Designing a minibinder against a dienelactone hydrolase domain-containing protein

The target was a dienelactone hydrolase domain-containing protein from Burkholderiales.

Target sequence: MFDRVHKDHERVLVVGRSLGSGVAVQLASARPVDRLVLVTPYHSILALARQQFPWAPVGWLLQDRFESWQHAPKVTAPTTLIAAEHDNVIPRASTDALHAHFAPGVARFHILPGTGHNTISDNRMYLPLLAGGP

Starting minibinder: PRIILFIFAAENSPEARREALRLARRFARLIKSPKVKLINPYPIEKKLKRAIADGDEEKAEDAYDELEELIERAAEYAESDPDFPYIQ

Predicted starting complex, target first:
Amino acid sequence: MFDRVHKDHERVLVVGRSLGSGVAVQLASARPVDRLVLVTPYHSILALARQQFPWAPVGWLLQDRFESWQHAPKVTAPTTLIAAEHDNVIPRASTDALHAHFAPGVARFHILPGTGHNTISDNRMYLPLLAGGP
Amino acid sequence: PRIILFIFAAENSPEARREALRLARRFARLIKSPKVKLINPYPIEKKLKRAIADGDEEKAEDAYDELEELIERAAEYAESDPDFPYIQ
């Protein structure tokens, strides 16, 4: 194919955190990027909205936009998912579901011990994983 | 040089926002990139959350349109780097 020299000269790294992970997945599914990193990602904005707004008809309002599970199979860039061990905002099952929708061999999943949703950067592996780690 | 496109939605916490910016700069130094593009969809996220809470379909649609525009502008930035071997 025509992407012959991208490994030693990574040009576009997309990092998305929390809600921004949905934007990042959608960008990576639509455009060729060199690497994708998702921090505390979710599989479905609809599922999160039902958790936060149980009284609202969110399925009707959101119309399945930013459903990351729909876009993940189209991502070809090497992808790293990073979850907080004790995330009380994003259920682990949501991140597991997103991971499962990536094509085989595309995505790796890391859980950072001793962290929550807003403290995930306190773990020493956070920066190495963003940089593409071992 | 490498280009970082750092997309995040900062929480409603000034501390989380400062942390994200600090780490984006440290990350750029780690990979030795002189170019960092930080994209924060938080104002749009806030608009979307209000629209959902209010049941306001028109505001939700506007927020989605803004997110799509943000994605397109981010993609245009990635494509404009003369060192980037971009193939459609």

All structures and effects on binding described here were computational predictions, and none was measured.

1. The modeled complex suggested that R2D with E11P left binding about where it started. Binder Arg2 had formed a salt bridge with target Glu10, whereas Asp2 lay against that residue and hydrogen bonded to the backbone of target Arg11. Binder Pro11 lost the glutamate's hydrogen bonds to target Ser18 and His117. Gains and losses may have cancelled, and the starting design remained the current lead.

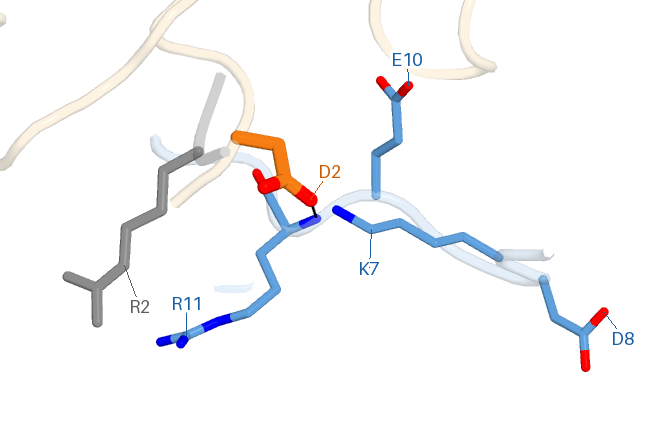
R2D near target Glu10 and Arg11, with the old side chain in gray, the new one in orange and target residues in blue. In every panel, a dashed line is a polar contact in that particular model; the text counts only contacts that most of the models share.

2. The I3V and A60Y variant was predicted to bind about as tightly as the current lead. Binder Val3, in the first strand, kept the backbone hydrogen bonds to target Arg11 and Leu13. In the third helix, binder Tyr60 reached target Trp60, Leu61 and Asp64, where alanine had made little contact. But the binder shifted and lost contacts with target Leu62, perhaps offsetting that gain. Neither change was kept.

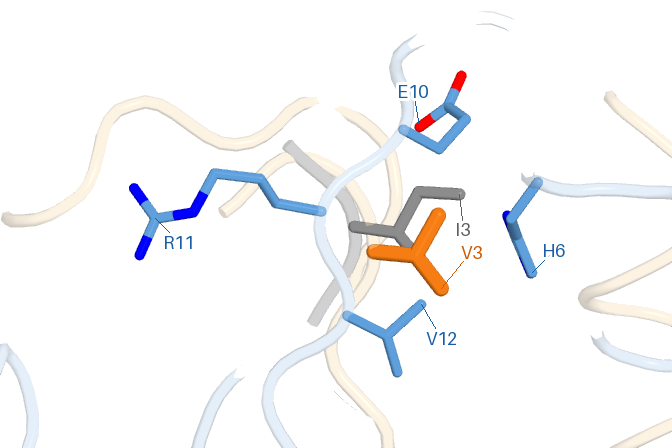
I3V beside target Glu10, Arg11 and Val12.

3. The binder was altered by I3D and P85Y, and its predicted grip loosened. No reliable docked arrangement emerged, so there were no new contacts to inspect. Binder Ile3 had paired with the target's strand, while Pro85 had only grazed target Arg11. Aspartate is a poor strand former and may have disrupted the pairing, though the tyrosine could also have contributed. Both were dropped.

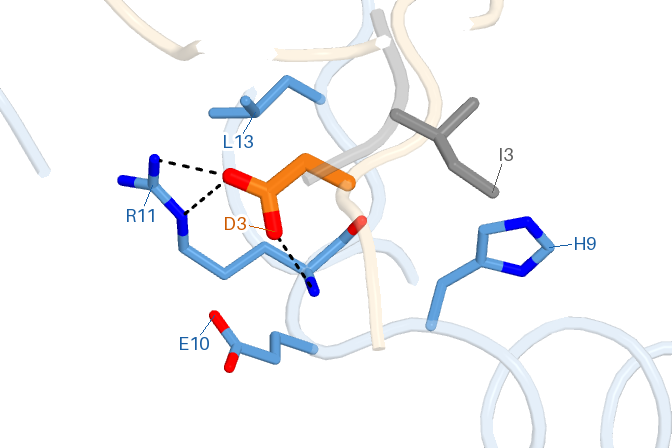
I3D with target Glu10, Arg11 and Leu13.

4. Following Y64W and I71Y, the complex was predicted to be less stable, and the binder could not be placed with confidence. In the third helix, binder Tyr64 had rested against target Leu62, Arg65 and Phe66, and Ile71 against target Val23, Gln26, Leu27 and Phe66. Larger rings may have overcrowded this face, although the two effects could not be separated. The current lead stayed.

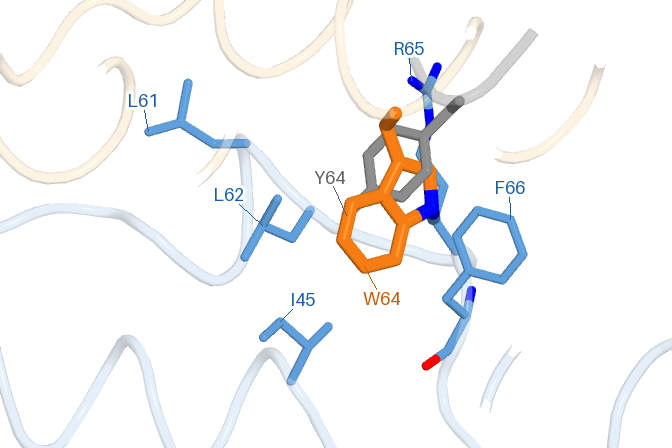
Y64W among target Leu62, Arg65 and Phe66.

5. Modeling suggested that Y64L tightened binding by a large margin. Binder Leu64 gave up the tyrosine's hydrogen bond to the backbone of target Leu62 but still touched that residue, Arg65 and Phe66. Nearby, binder Glu57 gained a hydrogen bond to target Trp60, and binder Ala60 settled against target Leu61. The smaller hydrophobic side chain probably let the helix seat better. This became the current lead.

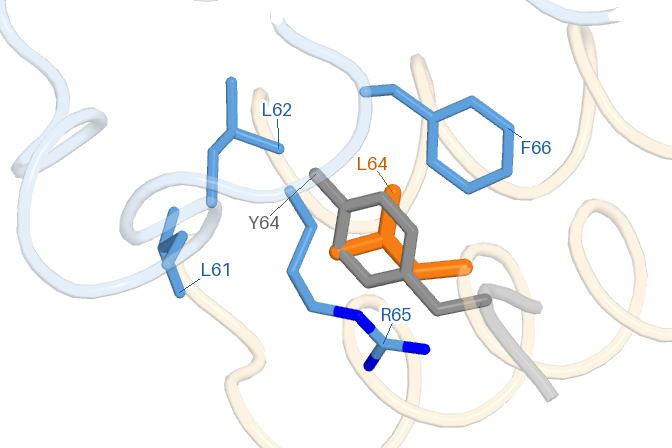
Y64L next to target Leu61, Leu62, Arg65 and Phe66.

6. With R2D and E45F, the binder was expected to hold more tightly than the current lead. In the second helix, binder Glu45 had touched only target Leu19, while Phe45 also reached Val23 and Phe66, a nonpolar patch well suited to an aromatic ring. Binder Asp2 again hydrogen bonded to the backbone of target Arg11, where Arg2 had been making little contact. Since R2D had brought no net gain alongside E11P, Phe45 was the likelier contributor, though it was never tested alone. Both were carried forward.

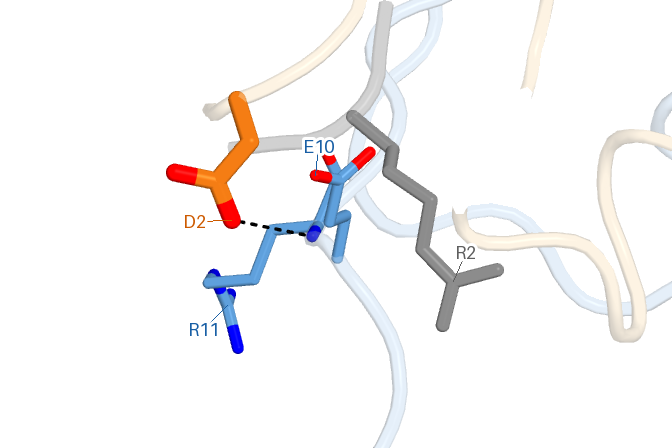
R2D near target Glu10 and Arg11, with the old binder laid onto the new pose.

7. The next design combined F45L, I52L, A74D and E79W, and its predicted grip was far looser. Binder Leu45 kept target Leu19 but no longer reached Val23 or Phe66. Binder Asp74 lost the alanine's contact with target Leu27, and Trp79 traded a salt bridge to target Arg31 for packing around it. Binder Leu52 kept its neighbors and added target Val58. Any of the losses could have mattered, and the set was discarded.

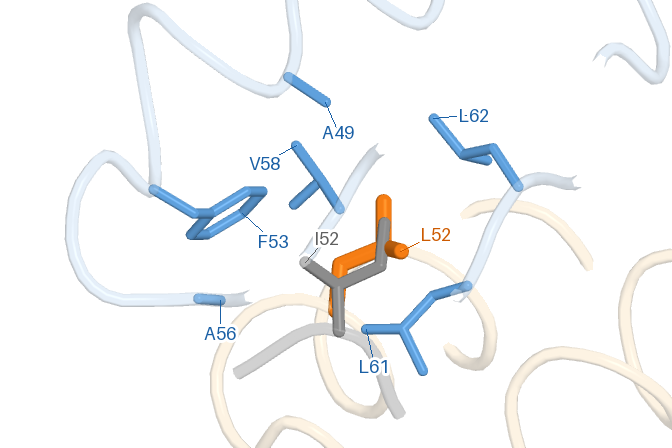
I52L among target Phe53, Val58, Leu61 and Leu62.

8. After P1M and I71V, the modeled complex was much less stable. The binder adopted a different pose, in which Met1 had left the proline's place on target Leu13 and Val71 had no lasting contact with the target. Such small local changes did not readily explain the rearrangement, and neither was tested alone. The current lead was retained.

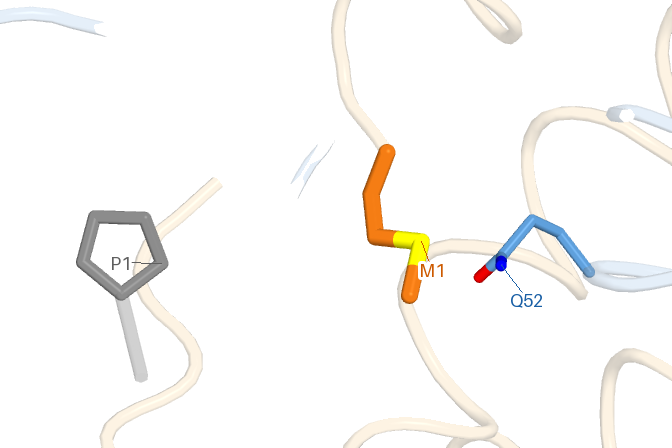
P1M near target Gln52, with the old binder laid onto the new pose.

9. The prediction for L5F with I31M was much weaker binding, with no dependable placement of the binder. Binder Leu5 had sat against target Val12 and Val14 in the middle of the strand pairing, and binder Ile31 against target Ala131. A phenyl ring may have been too bulky between the paired strands and their surroundings, but a role for the methionine could not be excluded. Neither was kept.

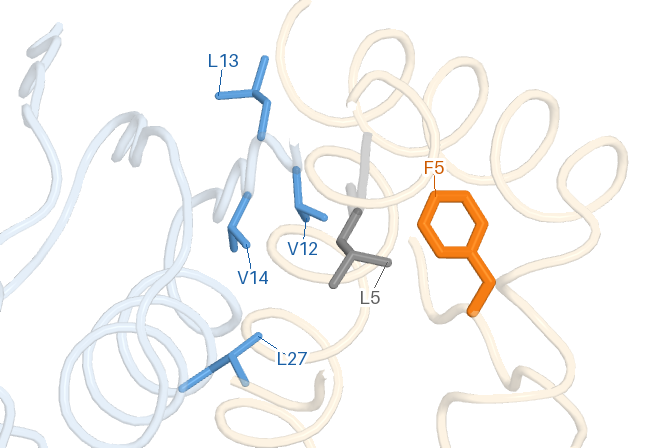
L5F near target Val12, Val14 and Leu27, with the variant laid onto the earlier design's pose.

10. A variant carrying F27L, I31V, K49F and I71V was predicted to bind more tightly than the current lead. Binder Lys49 had touched only target Phe53, whereas Phe49 also covered Leu19 and Ile45, plausibly burying more nonpolar surface. In the first helix, binder Leu27 exchanged target Leu13 for Leu127 while keeping Leu130 and Ala131, and Val31 stayed on target Ala131. Binder Val71 lost target Phe66 but held Val23, Gln26 and Leu27, so valine here did not always displace the binder. No single change could be credited, and all four entered the current lead.

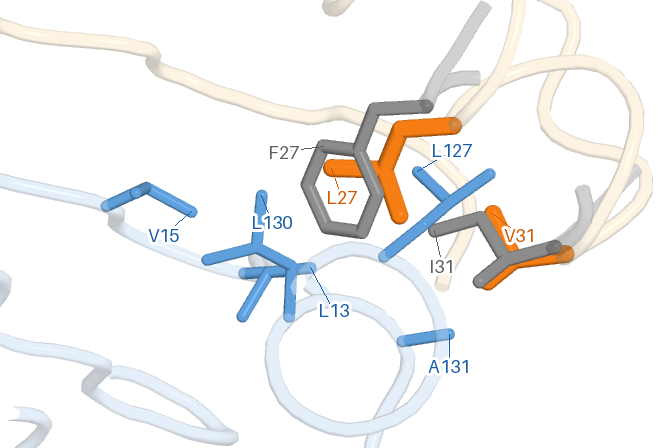
F27L and I31V facing target Leu13, Leu127, Leu130 and Ala131.

11. The binder received I4V, and its computed grip stayed about the same. Binder Val4 touched target Leu13 just as isoleucine had. Both side chains are beta-branched and suit a strand, so the missing methyl group apparently mattered little. The change was not adopted.

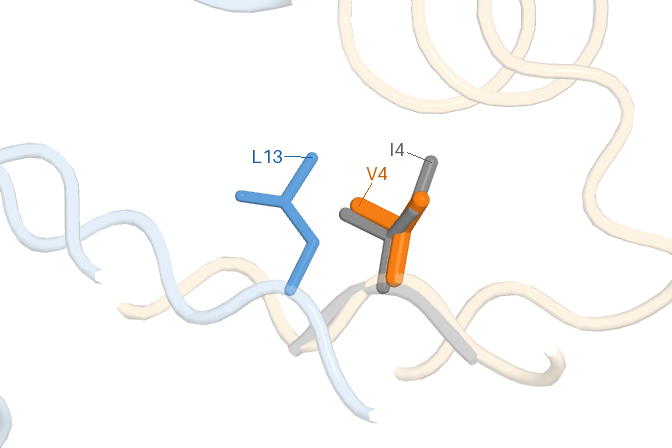
I4V against target Leu13.

12. Following L5I, the complex was predicted to be about equally stable. Binder Ile5 preserved the backbone hydrogen bonds to target Leu13 and Val15, while its side chain moved from target Val12 and Val14 to Leu27. An aliphatic residue of the same size seemed to serve as well, and the current lead kept Leu5.

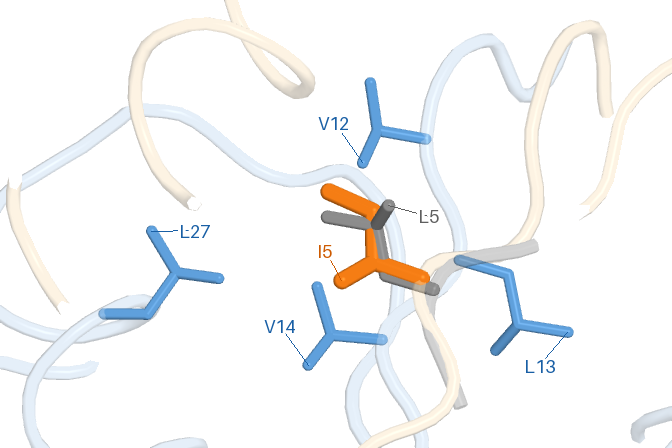
L5I among target Val12, Val14 and Leu27.

13. The model suggested that A53L made little difference to binding. At the end of the second helix, binder Leu53 still met target Phe53, but the alanine's backbone hydrogen bond to target Trp55 was gone. The longer side chain found no new partner, and Ala53 stayed.

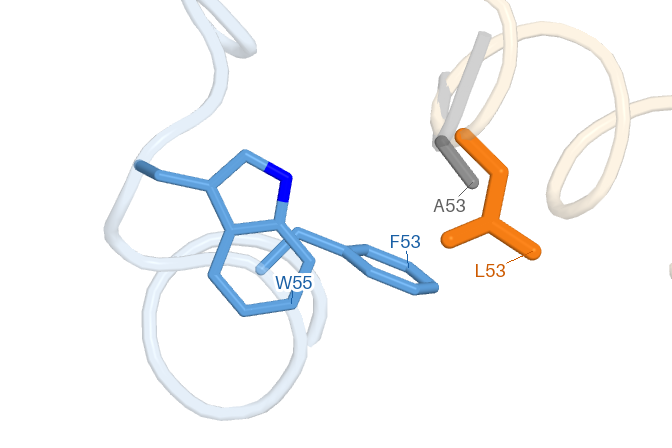
A53L beside target Phe53 and Trp55.

14. The I4F and V71N variant was expected to bind less tightly than the current lead. Binder Phe4 added target Val15 to the existing contact with Leu13. Binder Asn71 hydrogen bonded to the backbone of target Val23 and still touched Leu27, but lost the valine's packing with Val23 and Gln26. Binder Phe45 also left target Phe66. A polar amide in this largely nonpolar spot was a plausible cost, though it was not isolated. Both were dropped.

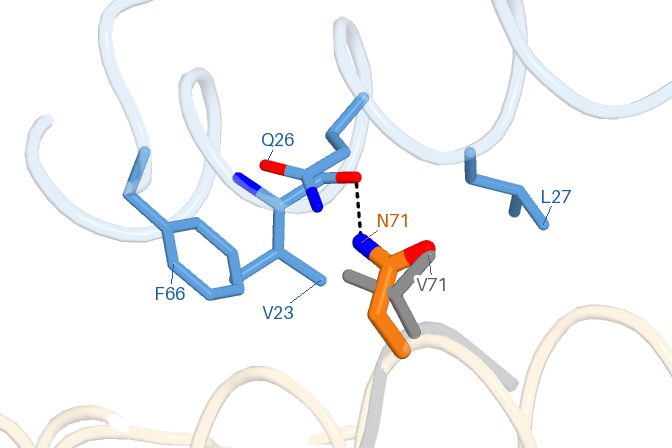
V71N with target Val23, Gln26, Leu27 and Phe66.

15. E19Q and E68R left the binder's predicted grip essentially as it was. Binder position 19 made no persistent contact with either side chain. Binder Glu68 had formed a salt bridge with target Arg65, and Arg68 paired with target Asp64 instead. With both charges available nearby, the target seemed able to accommodate the reversal. The current lead was unchanged.

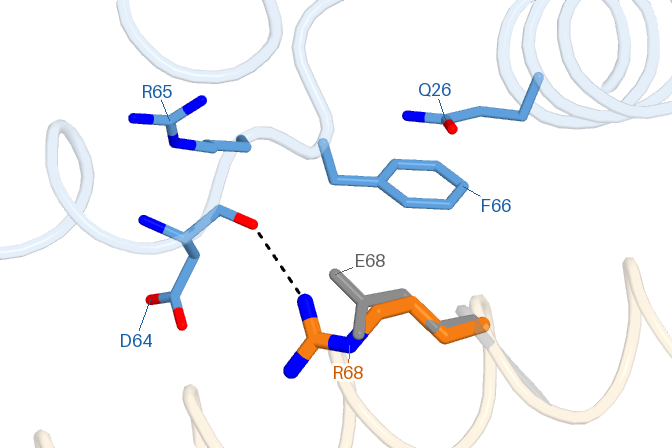
E68R near target Asp64 and Arg65.

16. With I7D, L48W, L64Q and S80K, the modeled complex was less stable. Binder Asp7 gained a salt bridge to target Arg17, but lost the isoleucine's backbone hydrogen bonds to Val15 and Arg17 and its packing with Gly20, Val23 and Ala24. Binder Trp48 and Gln64 both left target Leu62, the former for Ile45 and Phe66, the latter hydrogen bonding to Arg65. Binder Lys80 stayed clear of the target. The pose shifted, and the new polar bonds probably could not repay the lost pairing and burial. None was kept.

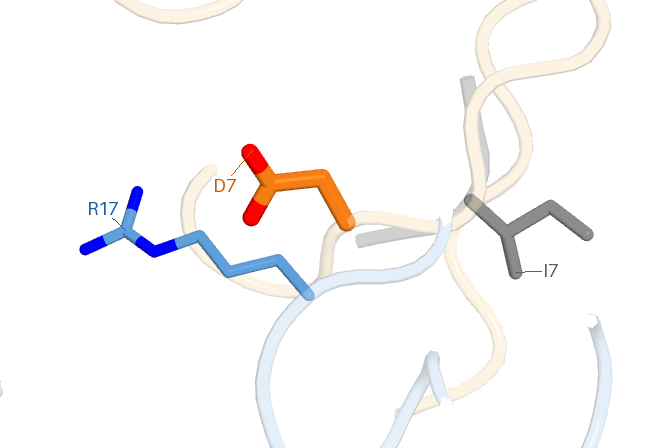
I7D beside target Arg17, with the old binder laid onto the new pose.

17. Modeling indicated that I4V and L5I together left binding about the same. Binder Val4 remained on target Leu13, and Ile5 kept the strand's hydrogen bonds and target Val12 while losing Val14. As when they were tried separately, these conservative changes were tolerated without benefit, and the current lead stood.

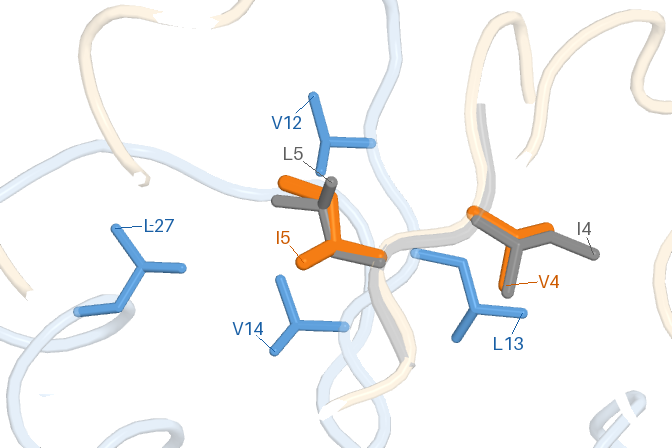
L5I and I4V along target Val12, Leu13 and Val14.

18. The variant with I4L, L5D, L27F and D81Q was predicted to bind far less tightly, and it had no trustworthy docked structure. Binder Phe27 had been tolerated in earlier designs, Leu4 was a mild substitution, and Asp81 had made no regular contact. That left Asp5 as the main suspect, since it put a charge where leucine had met target Val12 and Val14. The whole set was discarded.

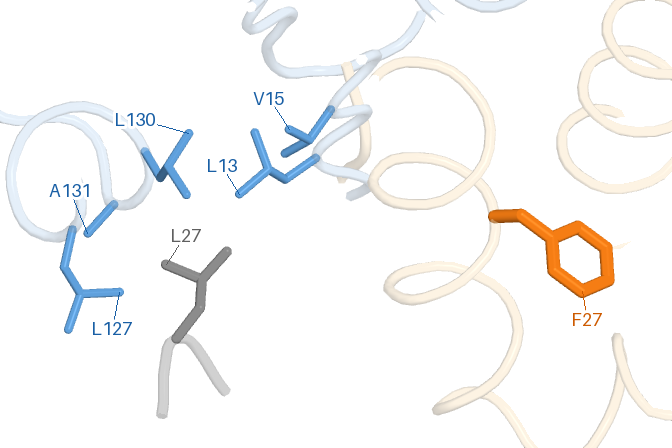
L27F near target Leu127, Leu130 and Ala131, with the variant laid onto the earlier design's pose.

19. The binder was given E68D and D81E, and its predicted grip hardly changed. Binder Asp68 kept the salt bridge to target Arg65 despite its shorter reach, and binder position 81 remained out of contact. Neither change was adopted.

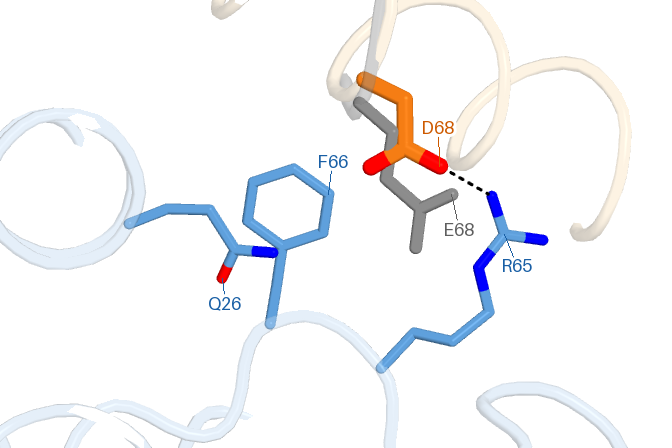
E68D beside target Gln26, Arg65 and Phe66.

The best design overall was design 10, which carried R2D, F27L, I31V, E45F, K49F, Y64L and I71V. It had a confidently modeled interface and was predicted to bind far better than the starting minibinder.

Final sequence: PDIILFIFAAENSPEARREALRLARRLARLVKSPKVKLINPYPIFKKLFRAIADGDEEKAEDALDELEELVERAAEYAESDPDFPYIQ

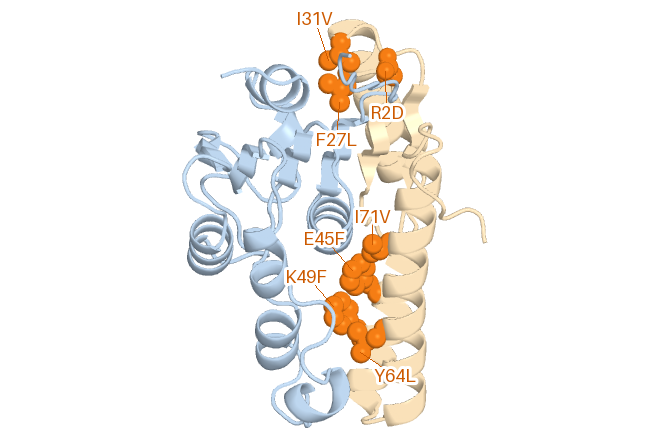
The whole final complex, with the target in pale blue, the binder in pale orange and side chains that differ from the start as orange spheres.

For this target, the predictions favored a binder strand paired with the target's backbone from Arg11 to Arg17, with aliphatic side chains at binder positions 3, 5 and 7. Around it they favored hydrophobic helix faces: Leu27 and Val31 toward the target's Leu127 to Ala131 stretch, aromatic rings at 45 and 49 over target Leu19 and its neighbors, and isoleucine or valine at 71 against target Val23 and Leu27. The clearest single preference was leucine over tyrosine at binder position 64, beside target Leu62. Binder position 68 accepted either charge, while Glu79 supplied a salt bridge to target Arg31.

The predictions disfavored designs with aspartate at binder positions 3, 5 or 7, large rings at 5, 64 or 71, or polar amides at 64 or 71. Each of those came with other changes, so they are best treated as likely hazards.